The target was 4a-hydroxytetrahydrobiopterin dehydratase from Jeotgalibacillus.

Target sequence: MMKLSNEQIEERLSTLINWEINEKGEIEKEFIFDSYLSGIDFSGKVGNEAENKAHHPEITIQFKKVIIRSKTHDSDGLTEKDFSLAHAVERLYDY

Starting minibinder sequence: MKVILKDKNGKPALEVDLTGEPTEEEGQPVITIPLELLGPGIPNPYQYLANLLKNDPEARKEFDKALEEVKKEAKKKAKALKAKQ

All structures and binding effects described here were computed, and none was measured in an experiment.

The first step made two changes to the binder, V30L and A50N. Val30, in strand 3, grazed target Thr60, Ile61 and Gln62, while Ala50, in helix 1, rested on target Ile40. With both changes, engagement with the target was predicted to be preserved. Leu30 lay against target Gln62, and Asn50 kept the Ile40 contact while hydrogen bonding to target Asp41. Binder Gln47 lost its hydrogen bond to target Asn48, which may have offset these gains. The starting design remained the baseline.

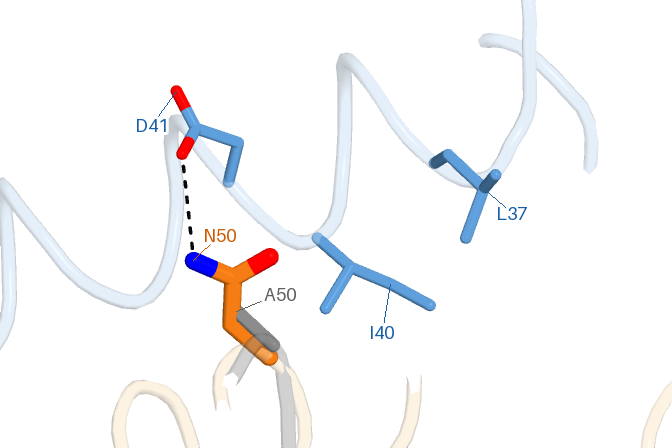
A50N is shown with target Leu37, Ile40 and Asp41, with the old side chain in gray, the new one in orange and target residues in blue. The close-ups each come from a single predicted structure, whose polar contacts are dashed; some don't hold up in repeat predictions, and the text doesn't count them.

The second step, Q47T, replaced a helix 1 glutamine that lay over target Gly44 and hydrogen bonded to target Asn48. Carrying it, the design was predicted to be a far weaker binder than the baseline, and the change was dropped. The variant could not be placed reliably on the target. Threonine is probably too short to reach Asn48, and its branched side chain suits a helix poorly.

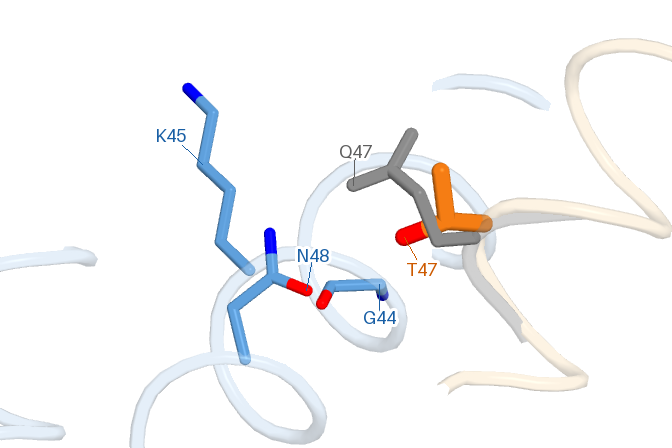
Q47T is shown with target Gly44, Lys45 and Asn48.

The third step paired I31N with L49F. Binder Ile31, in strand 3, touched target Ile40 and Ile61 and shared a backbone hydrogen bond with the latter; binder Leu49, in helix 1, also met Ile40. After these changes, the binder was expected to bind much more loosely, and the pair was rejected. No dependable pose emerged. A polar asparagine between two target isoleucines was a plausible cause, although this step did not separate the changes.

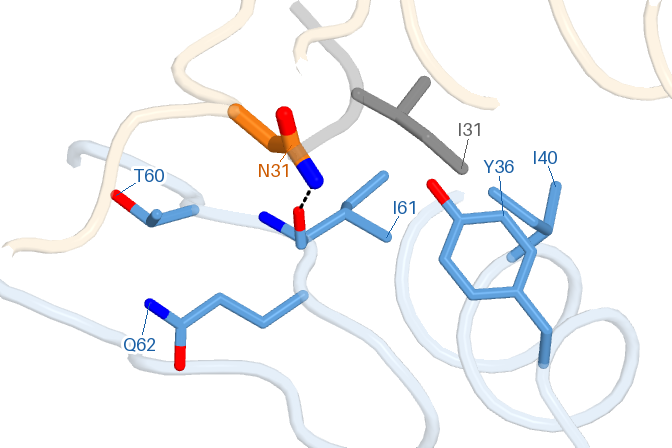
I31N is shown with target Tyr36, Ile40, Thr60, Ile61 and Gln62.

The fourth step combined N44H and L49K. Binder Asn44, in the loop before helix 1, touched target Gly47 and hydrogen bonded to target Asn48 and the backbone of target Gly44; binder Leu49 contacted target Ile40. Where both changes were made, predicted affinity fell steeply, and neither was kept. The bound arrangement was uncertain. Histidine may have fitted the asparagine's hydrogen bonds badly, or lysine may have brought a charge onto a hydrophobic surface.

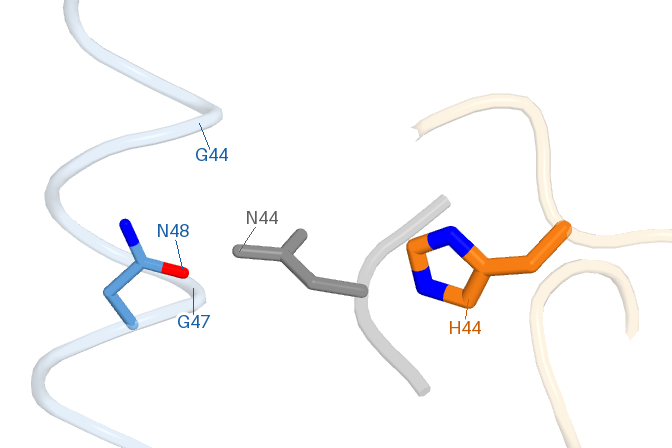
N44H is laid onto the earlier design's pose, with target Gly44, Gly47 and Asn48.

The fifth step introduced P45V and K71M. Binder Pro45, in helix 1, had no persistent target contact, and binder Lys71, in helix 2, only brushed target Phe63. Placed in the baseline, the pair shifted predicted binding favorably and was carried forward. Met71 settled against target Phe63, while Val45 still lacked a partner. A flexible, nonpolar methionine suits an aromatic ring and may explain the gain, but an indirect contribution from Val45 could not be excluded.

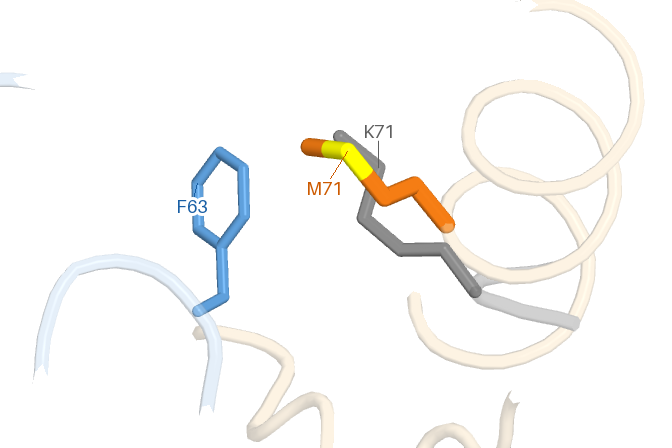
K71M is shown with target Phe63.

The sixth step made Y46H and Q47N in helix 1. Binder Tyr46 lay against target Ser43, Ile59 and Ile61 and hydrogen bonded to the Ile59 backbone; binder Gln47 engaged target Gly44 and Asn48. The effect was a sharp lowering of computed affinity, so the baseline stood. His46 and Asn47 retained the packing, but both hydrogen bonds disappeared, suggesting that the shorter side chains could not reach their polar partners.

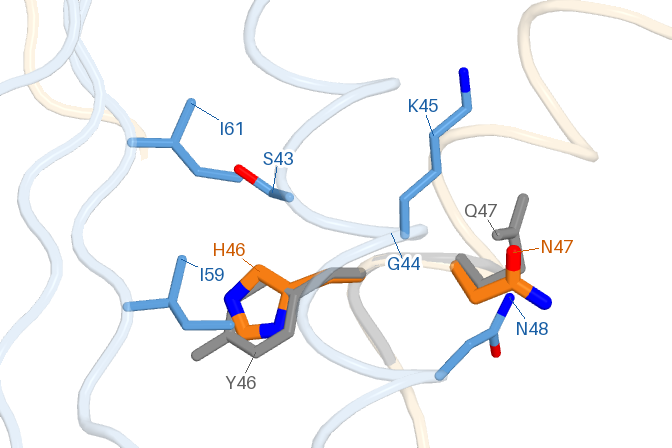
Y46H and Q47N are shown with target Ser43, Gly44, Lys45, Asn48, Ile59 and Ile61.

The seventh step, T19E, altered a strand 2 threonine with no lasting target contact. When the binder took on this change, its modelled engagement was about the same, and the baseline was retained. Glu19 formed no stable contact either, so the added charge probably lay too far from the interface to matter.

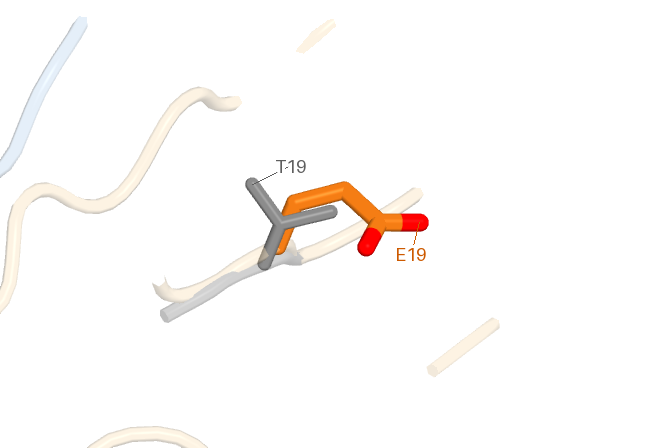
T19E is shown, with no target residue close enough to be drawn.

The eighth step tested L49F alone, at the binder leucine resting on target Ile40. Carrying it, the design was predicted to be a stronger binder and became the baseline. Phe49 still met Ile40, and its larger ring may have covered that hydrophobic patch more fully, even though binder Tyr46 lost its hydrogen bond to the target Ile59 backbone. This implicated I31N in the third step's loss, albeit on a different baseline.

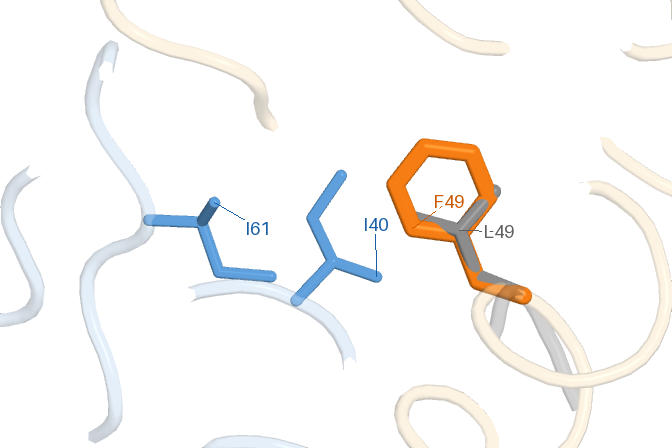
L49F is shown with target Ile40 and Ile61.

The ninth step joined E25F to F49V. Binder Glu25, in a loop, formed a salt bridge with target Lys65, and binder Phe49 covered target Ile40. After these changes, the binder was predicted to bind far more loosely, and both were discarded. No reliable complex was obtained. Removal of the negative charge, reduced coverage of Ile40 by the small valine, or both could have been responsible.

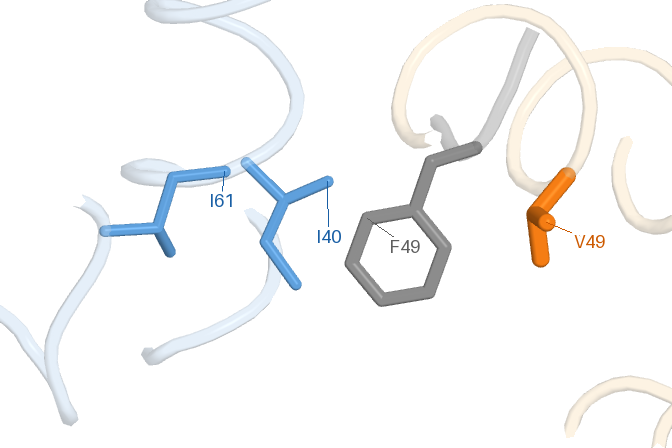
F49V is laid onto the earlier design's pose, with target Ile40 and Ile61.

The tenth step, E25R, changed only the binder glutamate paired with target Lys65. Where it was made, predicted affinity dropped heavily, leaving the baseline in place. The variant had no well-defined position on the target. Charge reversal plausibly turned an attraction to Lys65 into repulsion.

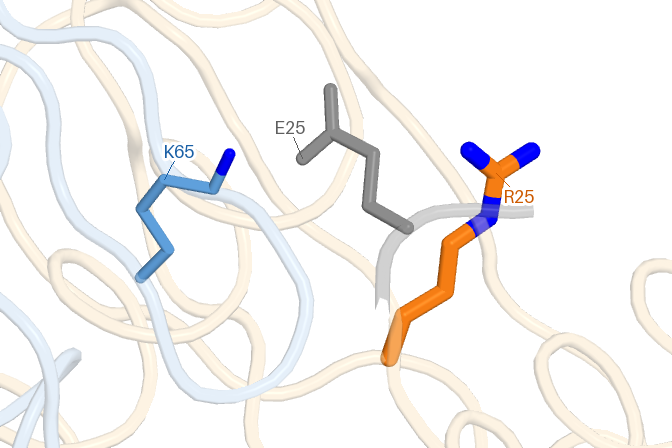
E25R is laid onto the earlier design's pose, with target Lys65.

The eleventh step made E25D, at the same salt bridge, and E68K, at a helix 2 position without a regular target partner. Together they moved modelled binding in a favorable direction and entered the baseline. Neither Asp25 nor Lys68 held a steady contact, so contacts at these sites did not explain the gain, and neither change could be credited alone. The salt bridge appeared dispensable, although the results with phenylalanine, arginine and aspartate were consistent with a preference for negative charge at binder position 25.

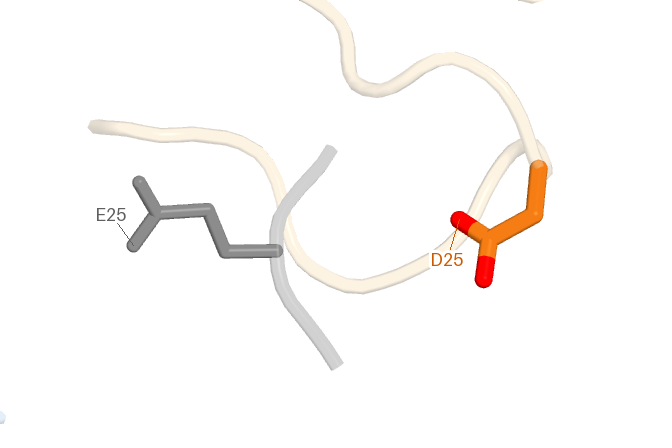
E25D is shown with the old binder laid onto the new pose and no target residue close enough to be drawn.

The twelfth step combined L35P and Q85R. Binder Leu35, in strand 4, lightly touched target Ile61, and the binder's terminal Gln85 had no stable contact. The pair greatly lowered predicted affinity and was not adopted. Neither new residue engaged the target, but the strand pairing moved. In the baseline, binder Ile31 and Ile33 by now made backbone hydrogen bonds to target Phe63 and Ile61, respectively; the variant lost both, and Ile31 returned to Ile61. Proline, which lacks a backbone amide hydrogen, may have disturbed the binder's sheet.

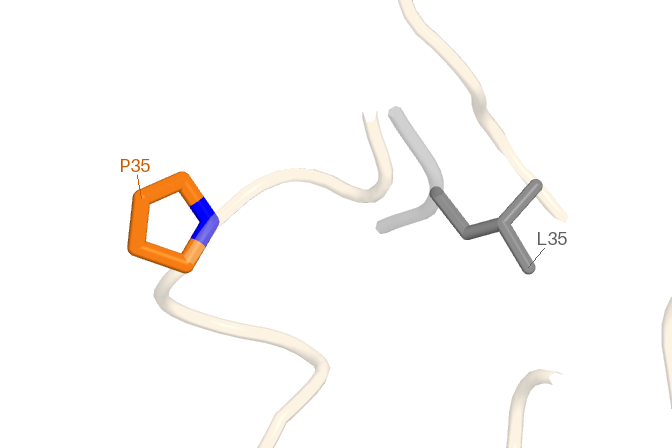
L35P is shown with the old binder laid onto the new pose and no target residue within drawing range.

The thirteenth step revisited T19E together with V30N. Binder Thr19 had no consistent contact, and binder Val30 skimmed target Gln62. With both changes, engagement was predicted to be impaired, and the baseline was kept. Neither replacement made a lasting contact. Because T19E alone had been neutral on an earlier baseline, V30N was the likelier cause, perhaps because asparagine supports a strand less well than valine or leucine.

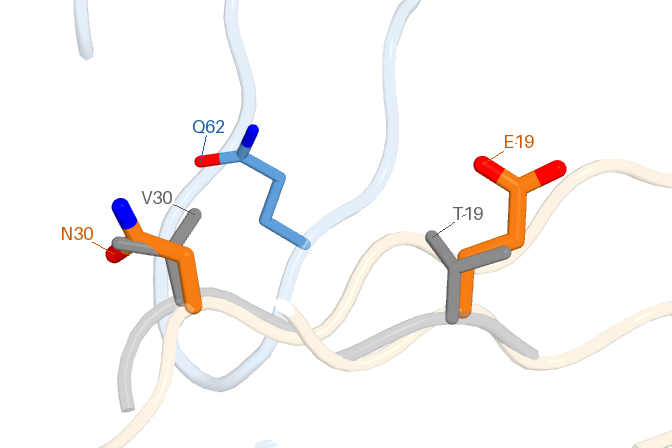
V30N and T19E are shown with target Gln62.

The fourteenth step, E73K, reversed the charge of a helix 2 residue that had no persistent contact with the target. Carrying it, the design was expected to be a much weaker binder and was set aside. No trustworthy pose was found, and the interface contacts offered no explanation. An effect on the binder's own fold or overall charge was possible.

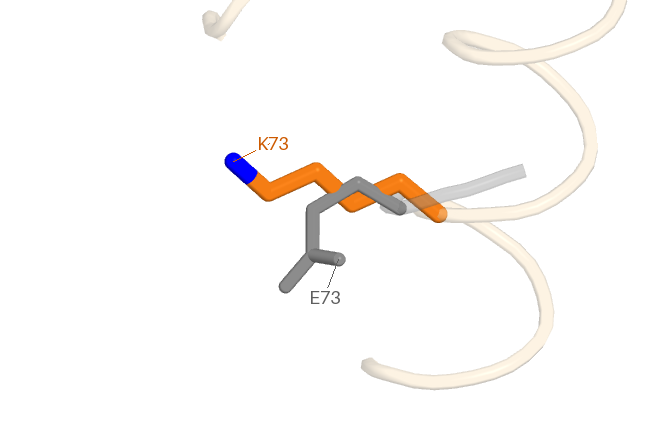
E73K is laid onto the earlier design's pose, with no target residue near enough to be drawn.

The fifteenth step made two loop changes, Q28D and P34T. Binder Gln28 leaned on target Phe63, whereas binder Pro34 had no steady partner. Afterwards, the binder was predicted to bind much as before, and the baseline did not change. Asp28 only grazed target Phe63, Thr34 gained no contact, and binder Pro43 no longer rested on target Glu51. These loop contacts therefore seemed to contribute little.

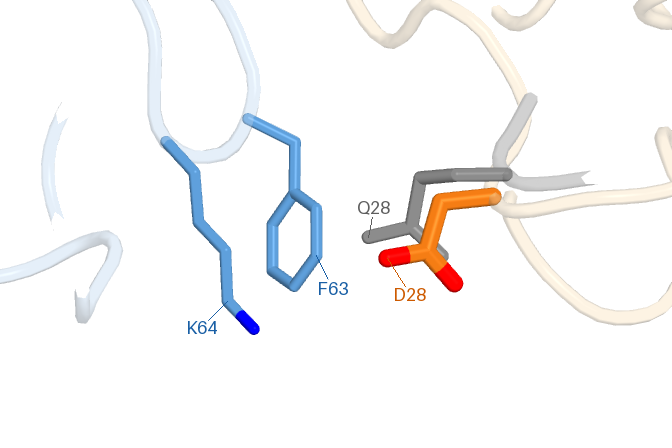
Q28D is shown with target Phe63 and Lys64.

The sixteenth step paired V30N with E36R. Binder Val30 brushed target Gln62, and binder Glu36, in strand 4, had no regular contact. Where these changes were made, computed affinity declined, and neither was retained. Neither Asn30 nor Arg36 engaged the target steadily. A second loss involving V30N strengthened the case against asparagine in this strand, although that change was not tested alone.

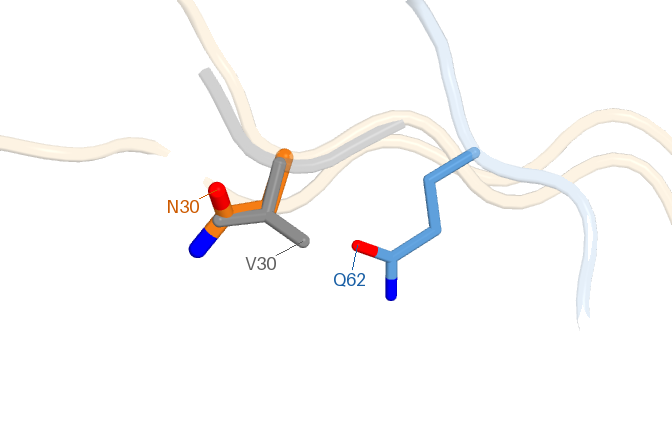
V30N is shown with target Gln62.

The seventeenth step introduced Y46F and A50L in helix 1. Binder Tyr46 sat against target Ser43, Ile59 and Ile61, and binder Ala50 against target Ile40. Placed in the baseline, the pair caused a large unfavorable shift in predicted binding and was rejected. The complex could not be modelled with confidence. Leucine may have crowded a site that had accepted alanine and asparagine, or the tyrosine hydroxyl may have mattered despite making no hydrogen bond to the target in this baseline.

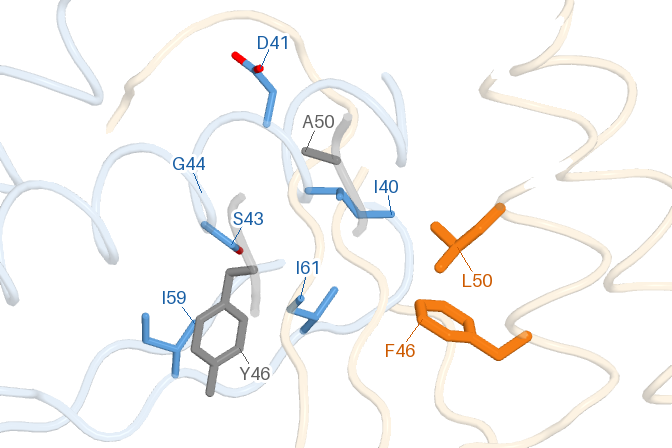
Y46F and A50L are laid onto the earlier design's pose, with target Ile40, Asp41, Ser43, Gly44, Ile59 and Ile61.

The eighteenth step made T32V and I33M. Binder Thr32, in strand 3, lightly contacted target Thr60, Ile61 and Gln62, and the adjoining Ile33 met target Ile61 through packing and a backbone hydrogen bond. The changes reduced predicted affinity substantially and were not kept. Val32 lay against target Gln62, and Met33 reached target Phe63 while retaining its Ile61 contacts. However, the pose shifted, separating binder Pro43 from target Glu51 and binder Arg60 from target Leu37. The extra local packing probably came at the expense of the wider fit.

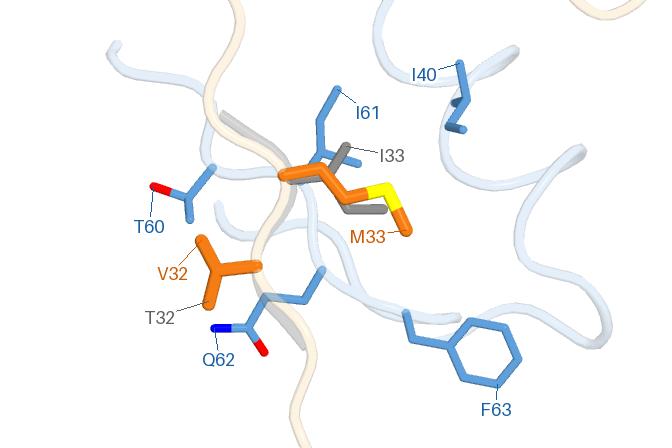
I33M and T32V are shown with target Ile40, Thr60, Ile61, Gln62 and Phe63.

The best design was the baseline established in the eleventh step, carrying E25D, P45V, L49F, E68K and K71M. It was predicted to bind far better than the starting design, and its interface was modelled with confidence.

Final sequence: MKVILKDKNGKPALEVDLTGEPTEDEGQPVITIPLELLGPGIPNVYQYFANLLKNDPEARKEFDKALKEVMKEAKKKAKALKAKQ

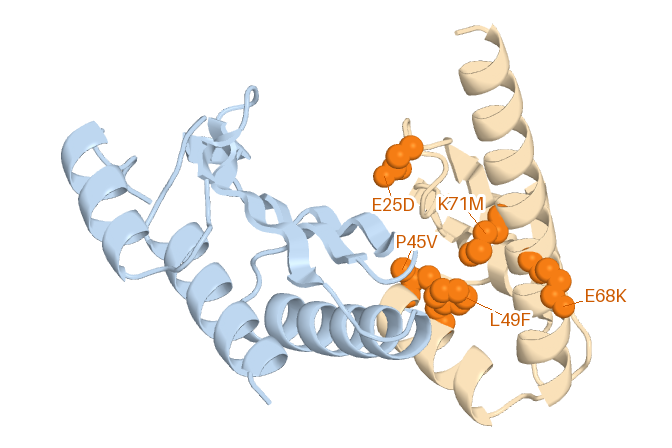
The whole final complex is shown with the target in pale blue, the binder in pale orange and the side chains that differ from the start as orange spheres.

Overall, the predictions favored a binder that covered the target's hydrophobic surface at Tyr36, Leu37, Ile40, Ile61 and Phe63. On the binder, this meant an aromatic Phe49 and a compact residue at position 50 over target Ile40, Tyr46 against target Ile59 and Ile61, and nonpolar Leu53, Phe63, Leu67 and Met71 across the rest. Binder Ile31 and Ile33 added packing and backbone pairing along target Ile61 to Phe63. Of the retained changes, only L49F was predicted to help in isolation.

Around this core, the predictions favored polar side chains of suitable reach: binder Asn44 and Gln47 for target Asn48, binder Lys54 for target Asp41, and binder Arg60 and Asp64 for target Tyr36. Acidic residues at binder positions 25 and 73 were also preferred, despite lacking steady contacts in the final complex. The predictions disfavored shortening binder Gln47 or placing positive charge at 25 or 73. With less certainty, since the changes came in pairs, they also disfavored asparagine at binder positions 30 or 31, proline at 35, a small or charged residue at 49, replacement of Asn44 or Tyr46, and added strand packing that displaced the rest of the binder.